The target was the HAD-like hydrolase superfamily protein P8B7.31 from Schizosaccharomyces pombe.

Target sequence: MVKNIEFPKCVVFDLDYTLWPLWIDTHVTAPFKPSKNDPGVLIDKYGTEICFYSDITGILQELRNQKVTLCVASRTCAPKYAKQALNLMKVPIDGSLKPAIEFFTYVKAWPGSKMDHFKEIHNESGIDYREMVFFDDESRNREVERLGVTFLEKIKKNSLNILSFLKNHMHG

Starting nanobody, numbered sequentially rather than by an antibody scheme: QLQLVESGGGLVQAGGSLRLSCTASGSVLAMGWFRQGPGKEREFVAYISWIDGDTYYADSVKGRFTISRDNAKNTLYLQMNSLKSEDTAVYYCAAKTRSSPYLDVWGKGTRVTVSS

In silico complex, binder last:
Amino acid sequence: MVKNIEFPKCVVFDLDYTLWPLWIDTHVTAPFKPSKNDPGVLIDKYGTEICFYSDITGILQELRNQKVTLCVASRTCAPKYAKQALNLMKVPIDGSLKPAIEFFTYVKAWPGSKMDHFKEIHNESGIDYREMVFFDDESRNREVERLGVTFLEKIKKNSLNILSFLKNHMHG
Amino acid sequence: QLQLVESGGGLVQAGGSLRLSCTASGSVLAMGWFRQGPGKEREFVAYISWIDGDTYYADSVKGRFTISRDNAKNTLYLQMNSLKSEDTAVYYCAAKTRSSPYLDVWGKGTRVTVSS
Repeated sequence: MVKNIEFPKCVVFDLDYTLWPLWIDTHVTAPFKPSKNDPGVLIDKYGTEICFYSDITGILQELRNQKVTLCVASRTCAPKYAKQALNLMKVPIDGSLKPAIEFFTYVKAWPGSKMDHFKEIHNESGIDYREMVFFDDESRNREVERLGVTFLEKIKKNSLNILSFLKNHMHG
Repeated sequence: QLQLVESGGGLVQAGGSLRLSCTASGSVLAMGWFRQGPGKEREFVAYISWIDGDTYYADSVKGRFTISRDNAKNTLYLQMNSLKSEDTAVYYCAAKTRSSPYLDVWGKGTRVTVSS
């Protein structure tokens, strides 16, 4: 008996060391501006670069093509700057350069347990927790499994082949 | 080692007010308040960024509580107005430093009891 390949209804991403290789509230200093040479790269006050890991935009686009609802759940102490960075970073979405934040239906960023981030996403979207997959680089955030969310720990420095991982995990 | 010292807790009647303080012994990037009520999990209350003064409040306290800071004293405040019995909890000060990804440094907490 072979099940059809299914994507989850909702994929939720951590930001720091999941979408980009830094702590937005620590390793960079506002103001941010787009690089002259690459609209998907931001430059902070001191010249430090902010950009996604190289495979992230392609992953987000493929999930979007599969009609997956994309969300952010972040415990950052700098939610204003995290959202600003996502808004300033221009990446290909549906073949056009757009603010990266437009990939995400819900962007939930504040300090504290991610149980509350997921409850807000659930309440606002109506999506069952068991239809949600969460990528996060820190095992302490696994507590969301108590809601029924599937937690997948991302290893910081390795290549992010999230699509291959999802396809492999979703084959039952 | 960064230390956080809370004060201002106590017993107060419903509808009353309290002001909590928390002094940090060293450099912080953000500070906030959490609370844990009887038989409940610890929950976020409010935070303030030390960088730009940006604030965020849990929905349950929005409009009643005000977080503020005094950078010269390295002190965080929580002004709690229109207190309800549901606000009864141990209130914890927490801070983020350069070496931590979250608000991971905790004070010992201060008890707030709201009587009816």

Every structure and binding effect described here was predicted by computer, not measured.

## Step 1: W50S, I51S, T97E

Together, W50S, I51S and T97E were expected to hurt binding, so the starting design remained the reference. Binder Ile51 had grazed target Asp25 and Tyr81, while binder Trp50 and Thr97 had no consistent partner. The edited nanobody could not be placed reliably, and the sparse old contacts did not explain the loss.

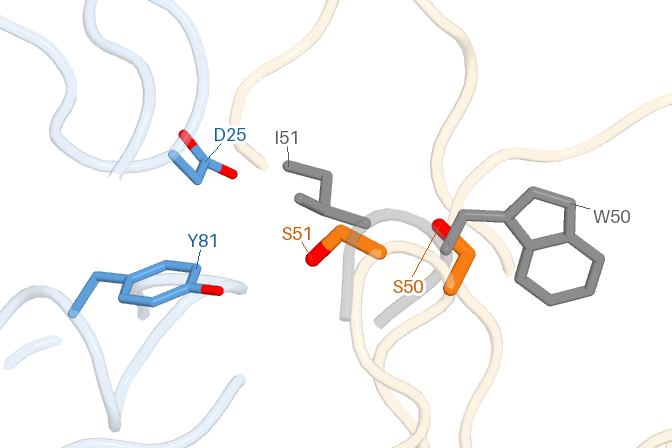
I51S and W50S with target Asp25 and Tyr81, showing old side chains in gray, new ones in orange and target residues in blue. These views use one predicted model apiece and draw its polar contacts as dashes; the text goes by what most predictions agree on, which may be fewer bonds.

## Step 2: Y47F

Y47F was expected to make a much stronger binder, and it became the reference. Binder Phe47 lay against target Cys77, Pro79 and Pro111, just as the tyrosine had. Nearby, binder Ile51 and Asp52 gained contact with target Ala78, and Asp52 formed a hydrogen bond to the backbone of target Lys80. Since only a hydroxyl was removed, this largely nonpolar patch probably preferred a ring with no polar group to bury.

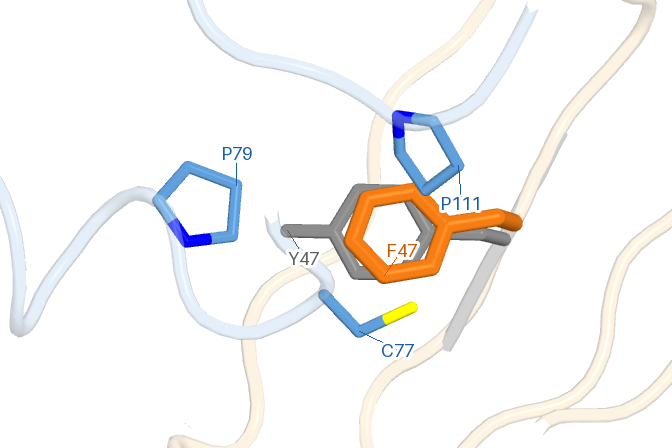
Y47F with target Cys77, Pro79 and Pro111.

## Step 3: D54W, Y56V, L103V

With D54W, Y56V and L103V, the design was expected to be a much weaker binder and was dropped. In the reference, binder Asp54 met target Lys80, binder Tyr56 met target Pro79 and Trp110, and binder Leu103 met target Cys77 and Pro111. The new binding mode was uncertain. The valines may have been too short, or the tryptophan too bulky.

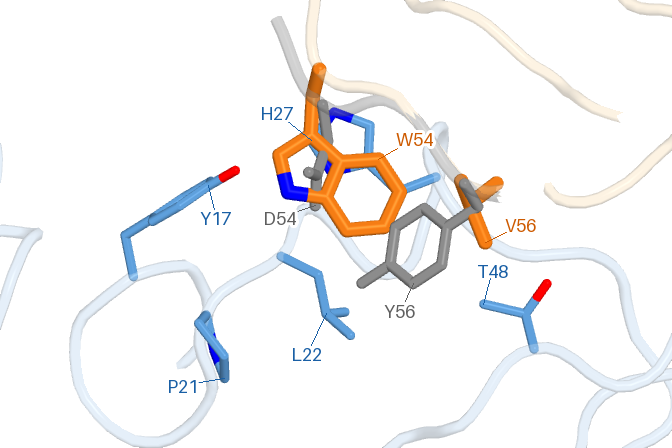
D54W and Y56V, with the old binder laid onto the new pose, near target Tyr17, Pro21, Leu22, His27 and Thr48.

## Step 4: W50R, S99R

The pair W50R and S99R was expected to help greatly and was carried forward. Neither arginine held a steady contact; before, binder Trp50 had none and Ser99 only brushed target Trp23.

Elsewhere, binder Phe34 reached target Pro111, and binder Ile51 gained a backbone hydrogen bond to target Tyr81. Against that, binder Glu43 approached the like-charged target Asp116, and the losses included the salt bridge from binder Lys96 to target Asp25. These mixed changes did not clearly explain the gain, and neither edit could be credited alone.

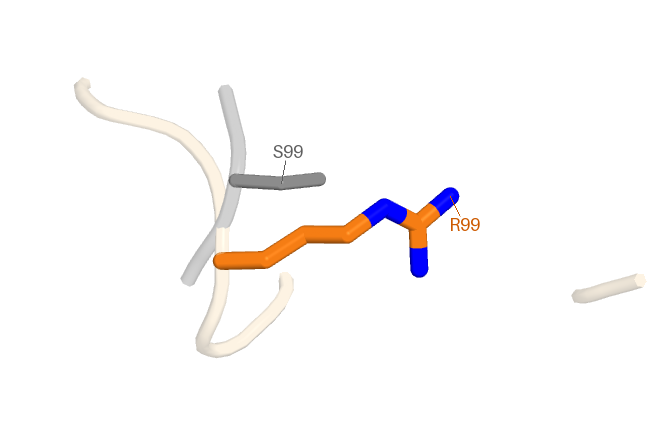
S99R, with no target residue close enough to draw.

## Step 5: D52Y, P101M, L103I

Combining D52Y, P101M and L103I was expected to hurt badly, and the reference stood. Binder Asp52 had touched target Ala78, Lys80 and Tyr81 and bonded to the Lys80 backbone. In a shifted pose, Tyr52 kept only Tyr81 of these and bonded to the backbone of target Ala30.

Binder Met101 added target Asp16 and Glu138 to the proline's contact with target Trp23, but binder Ile103 lost target Pro111 and only skimmed Cys77. The new contacts apparently did not repay the old ones.

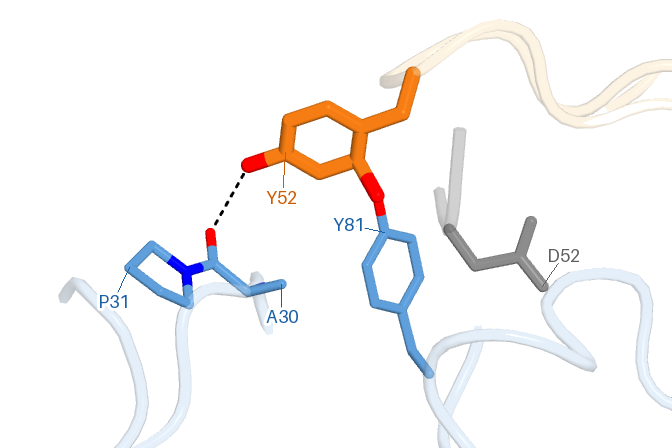
D52Y, with the old binder laid onto the new pose, near target Ala30, Pro31 and Tyr81.

## Step 6: F47Y, P101S

F47Y with P101S was expected to give a much weaker binder, so neither was kept. Binder Phe47 had rested on target Cys77 and Pro111, and binder Pro101 on target Trp23; afterwards no trustworthy pose emerged. Restoring the hydroxyl plausibly undid the gain of step 2, though losing the rigid, nonpolar proline may also have mattered.

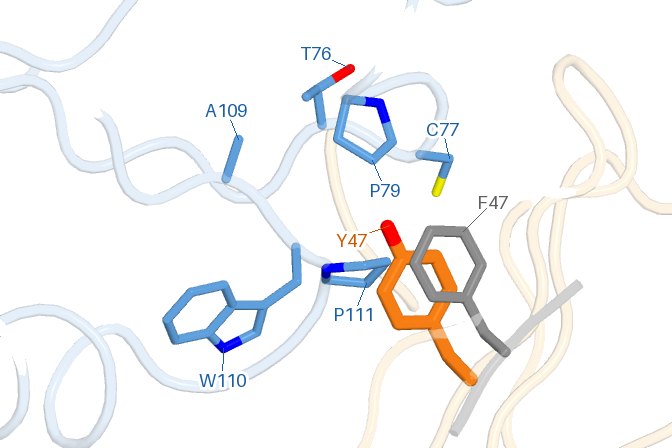
F47Y with target Cys77, Pro79, Trp110 and Pro111.

## Step 7: I51S, K96D

The edits I51S and K96D were expected to hurt severely and were discarded. Binder Ile51 had lain against target Asp25, Ala78 and Tyr81. Binder Lys96 had touched target Asp25 and Cys77 and hydrogen-bonded to Thr26. The new complex was too uncertain to read, but lost nonpolar bulk and a negative charge beside Asp25 were both plausible causes.

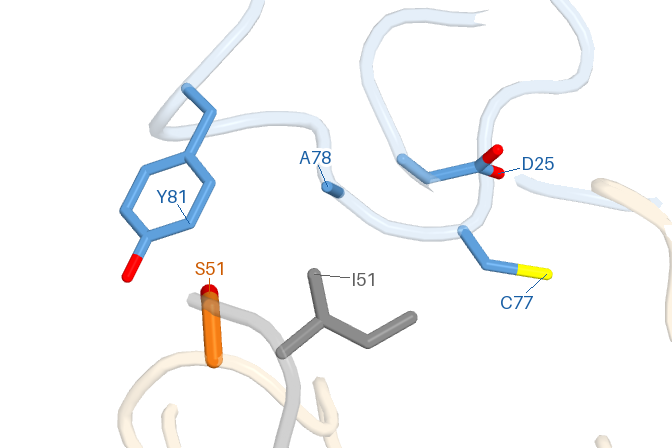
I51S with target Asp25, Cys77, Ala78 and Tyr81.

## Step 8: D52I, Y56F, Y102I

After D52I, Y56F and Y102I, a much weaker binder was expected, leaving the reference unchanged. Binder Asp52 and Tyr56 had both hydrogen-bonded to the backbone of target Lys80. Binder Tyr102 had bonded to target Asp16 and leaned on Arg75 and Thr76. Each edit removed a polar group, which may have cost these bonds, although there was no dependable new pose to confirm it.

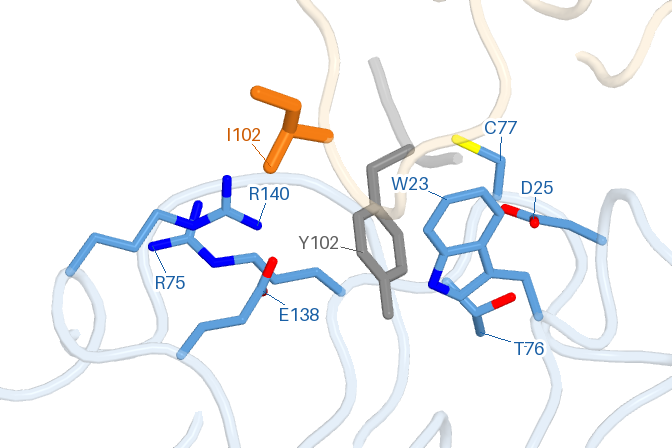
Y102I with target Trp23, Asp25, Arg75, Thr76, Glu138 and Arg140.

## Step 9: I51M, D52S

I51M and D52S were jointly expected to hurt a great deal and were set aside. Between them, binder Ile51 and Asp52 had covered target Asp25, Ala78, Lys80 and Tyr81, around the start of a helix. The variant had no reliable placement. A branched side chain beside an acid may have suited that surface better than a flexible methionine and a small, neutral serine.

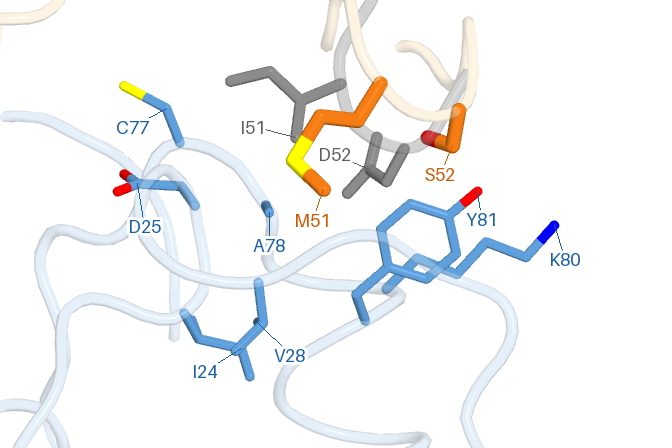
I51M and D52S with target Asp25, Ala78, Lys80 and Tyr81.

## Step 10: K96D

On its own, K96D was expected to produce a much weaker binder, and it was not retained. Binder Asp96 still touched target Cys77 but lacked the lysine's contact with target Asp25 and hydrogen bond to Thr26. Binder Ala30 also lost target Cys77, and binder Tyr102 lost its bond to target Asp16, while new backbone bonds formed elsewhere. Aspartate was probably too short to reach Thr26 and repelled by Asp25.

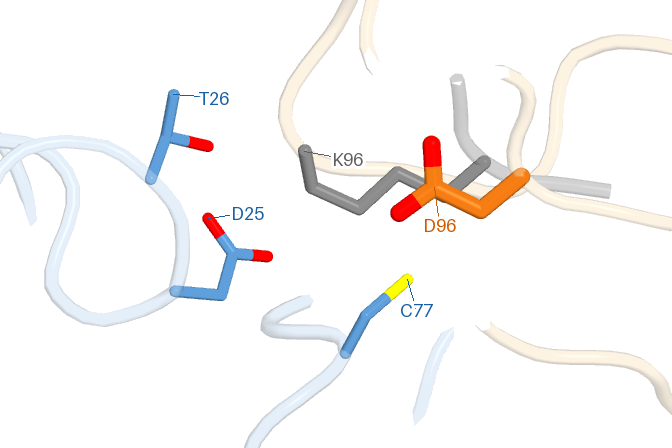
K96D with target Asp25, Thr26 and Cys77.

## Step 11: L29Y, F47Y, P101G

The set L29Y, F47Y and P101G was expected to hurt sharply, so the reference stayed. Binder Leu29 had no consistent contact, whereas binder Phe47 had met target Cys77 and Pro111, and binder Pro101 target Trp23. No pose could be assigned with confidence. As in step 6, the returning hydroxyl and the missing proline were both suspects.

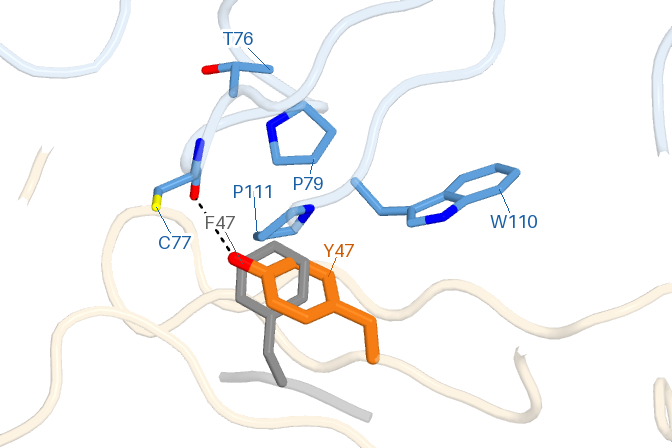
F47Y with target Thr76, Cys77, Pro79, Trp110 and Pro111.

## Step 12: I51F, Y102H

The design carrying I51F and Y102H was expected to be a far weaker binder and went no further. Binder Phe51 kept the isoleucine's contacts and added target Cys77. Binder His102 bonded to target Glu138 and Arg140, giving up the tyrosine's hold on target Asp16, Asp25, Arg75 and Thr76. Binder Asp52, Asp54 and Leu103 also lost contacts, suggesting that one or both edits disturbed the wider fit.

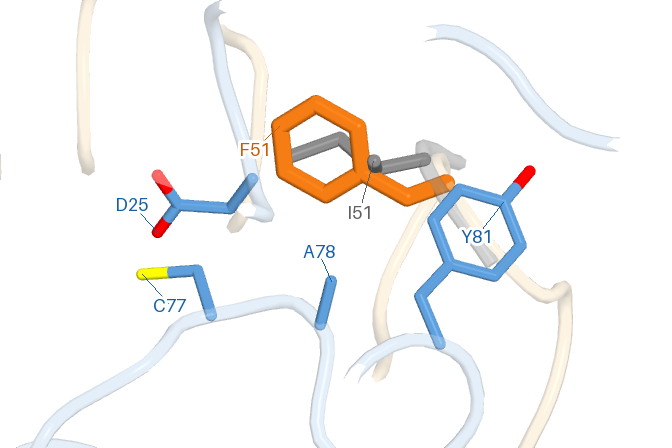
I51F with target Asp25, Cys77, Ala78 and Tyr81.

## Step 13: D54E, Y56M, S100A

Together, D54E, Y56M and S100A were expected to help slightly, and all entered the reference. Binder residue 54 moved from target Lys80 to Pro79. Binder Met56 lost the tyrosine's bond to the target Lys80 backbone but kept Pro79 and gained Trp110. Binder Ala100, like the serine, only grazed target Thr26. Methionine's flexible, nonpolar chain may have suited the proline and tryptophan rings, though its effect was not isolated.

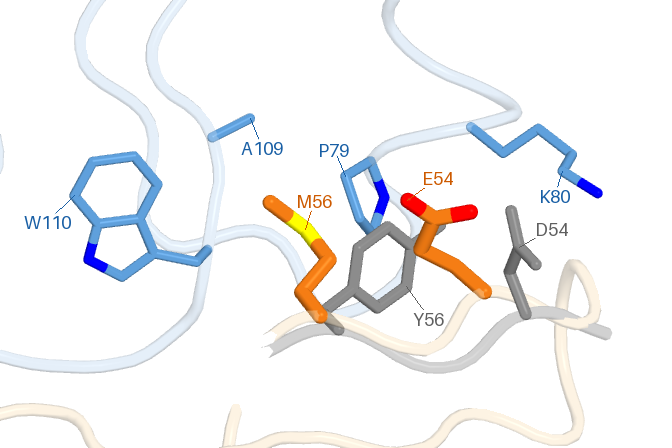
Y56M and D54E with target Pro79, Lys80, Ala109 and Trp110.

## Step 14: K96R, R98N

K96R plus R98N was expected to hurt considerably, and both were dropped. Binder Arg96 kept target Thr26 and Cys77, but a salt bridge to target Asp25 replaced the lysine's close fit against that residue and bond to its backbone. Binder Asn98 lost the arginine's faint contact with Thr26, and binder Ala30, Phe34 and Met56 lost contacts too. The bulkier Arg96 may have displaced the binder, but R98N could equally have contributed.

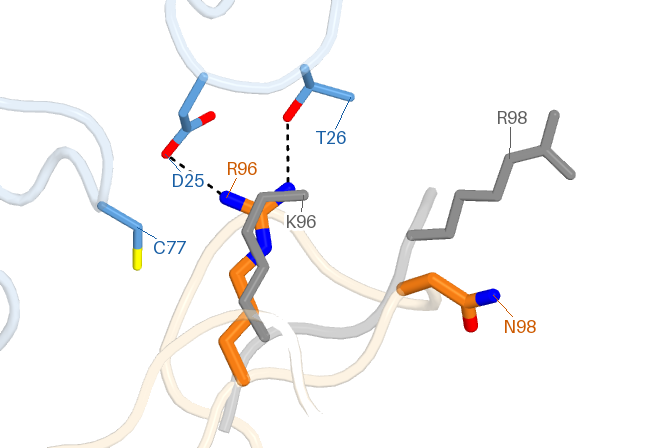
K96R and R98N with target Asp25, Thr26 and Cys77.

## The final design

The best design came from step 13 and carried Y47F, W50R, D54E, Y56M, S99R and S100A. It was expected to be a much stronger binder than the start, and its interface was predicted with confidence.

Final sequence: QLQLVESGGGLVQAGGSLRLSCTASGSVLAMGWFRQGPGKEREFVAFISRIDGETMYADSVKGRFTISRDNAKNTLYLQMNSLKSEDTAVYYCAAKTRRAPYLDVWGKGTRVTVSS

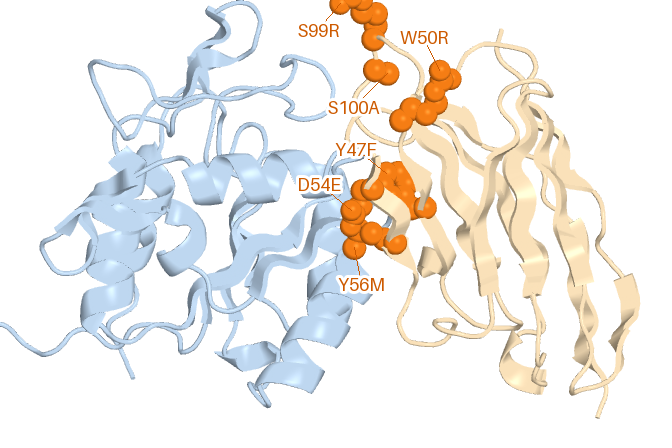
The final complex, with the target pale blue, the binder pale orange and side chains that differ from the start as orange spheres.

## What the target wanted

The predictions favored nonpolar binder side chains over target Cys77, Pro79, Trp110 and Pro111. Binder Phe47 had the clearest support, with Leu103 and Met56 sharing that surface. Around it they favored branched Ile51 and acidic Asp52 by target Tyr81, Lys96 by target Asp25 and Thr26, Pro101 against target Trp23, and hydrogen-bonding Tyr102 by target Asp16. Arginines at binder positions 50 and 99 were favored as a pair, without steady contacts. Only positions 47 and 96 were edited alone, so the other preferences were less certain.

The predictions argued against a hydroxyl on binder ring 47 and an acid at 96, and more tentatively against the replacements tried at 51, 52 and 101 to 103. Designs that gained a salt bridge to target Asp25 while losing packing elsewhere were expected to be much weaker binders.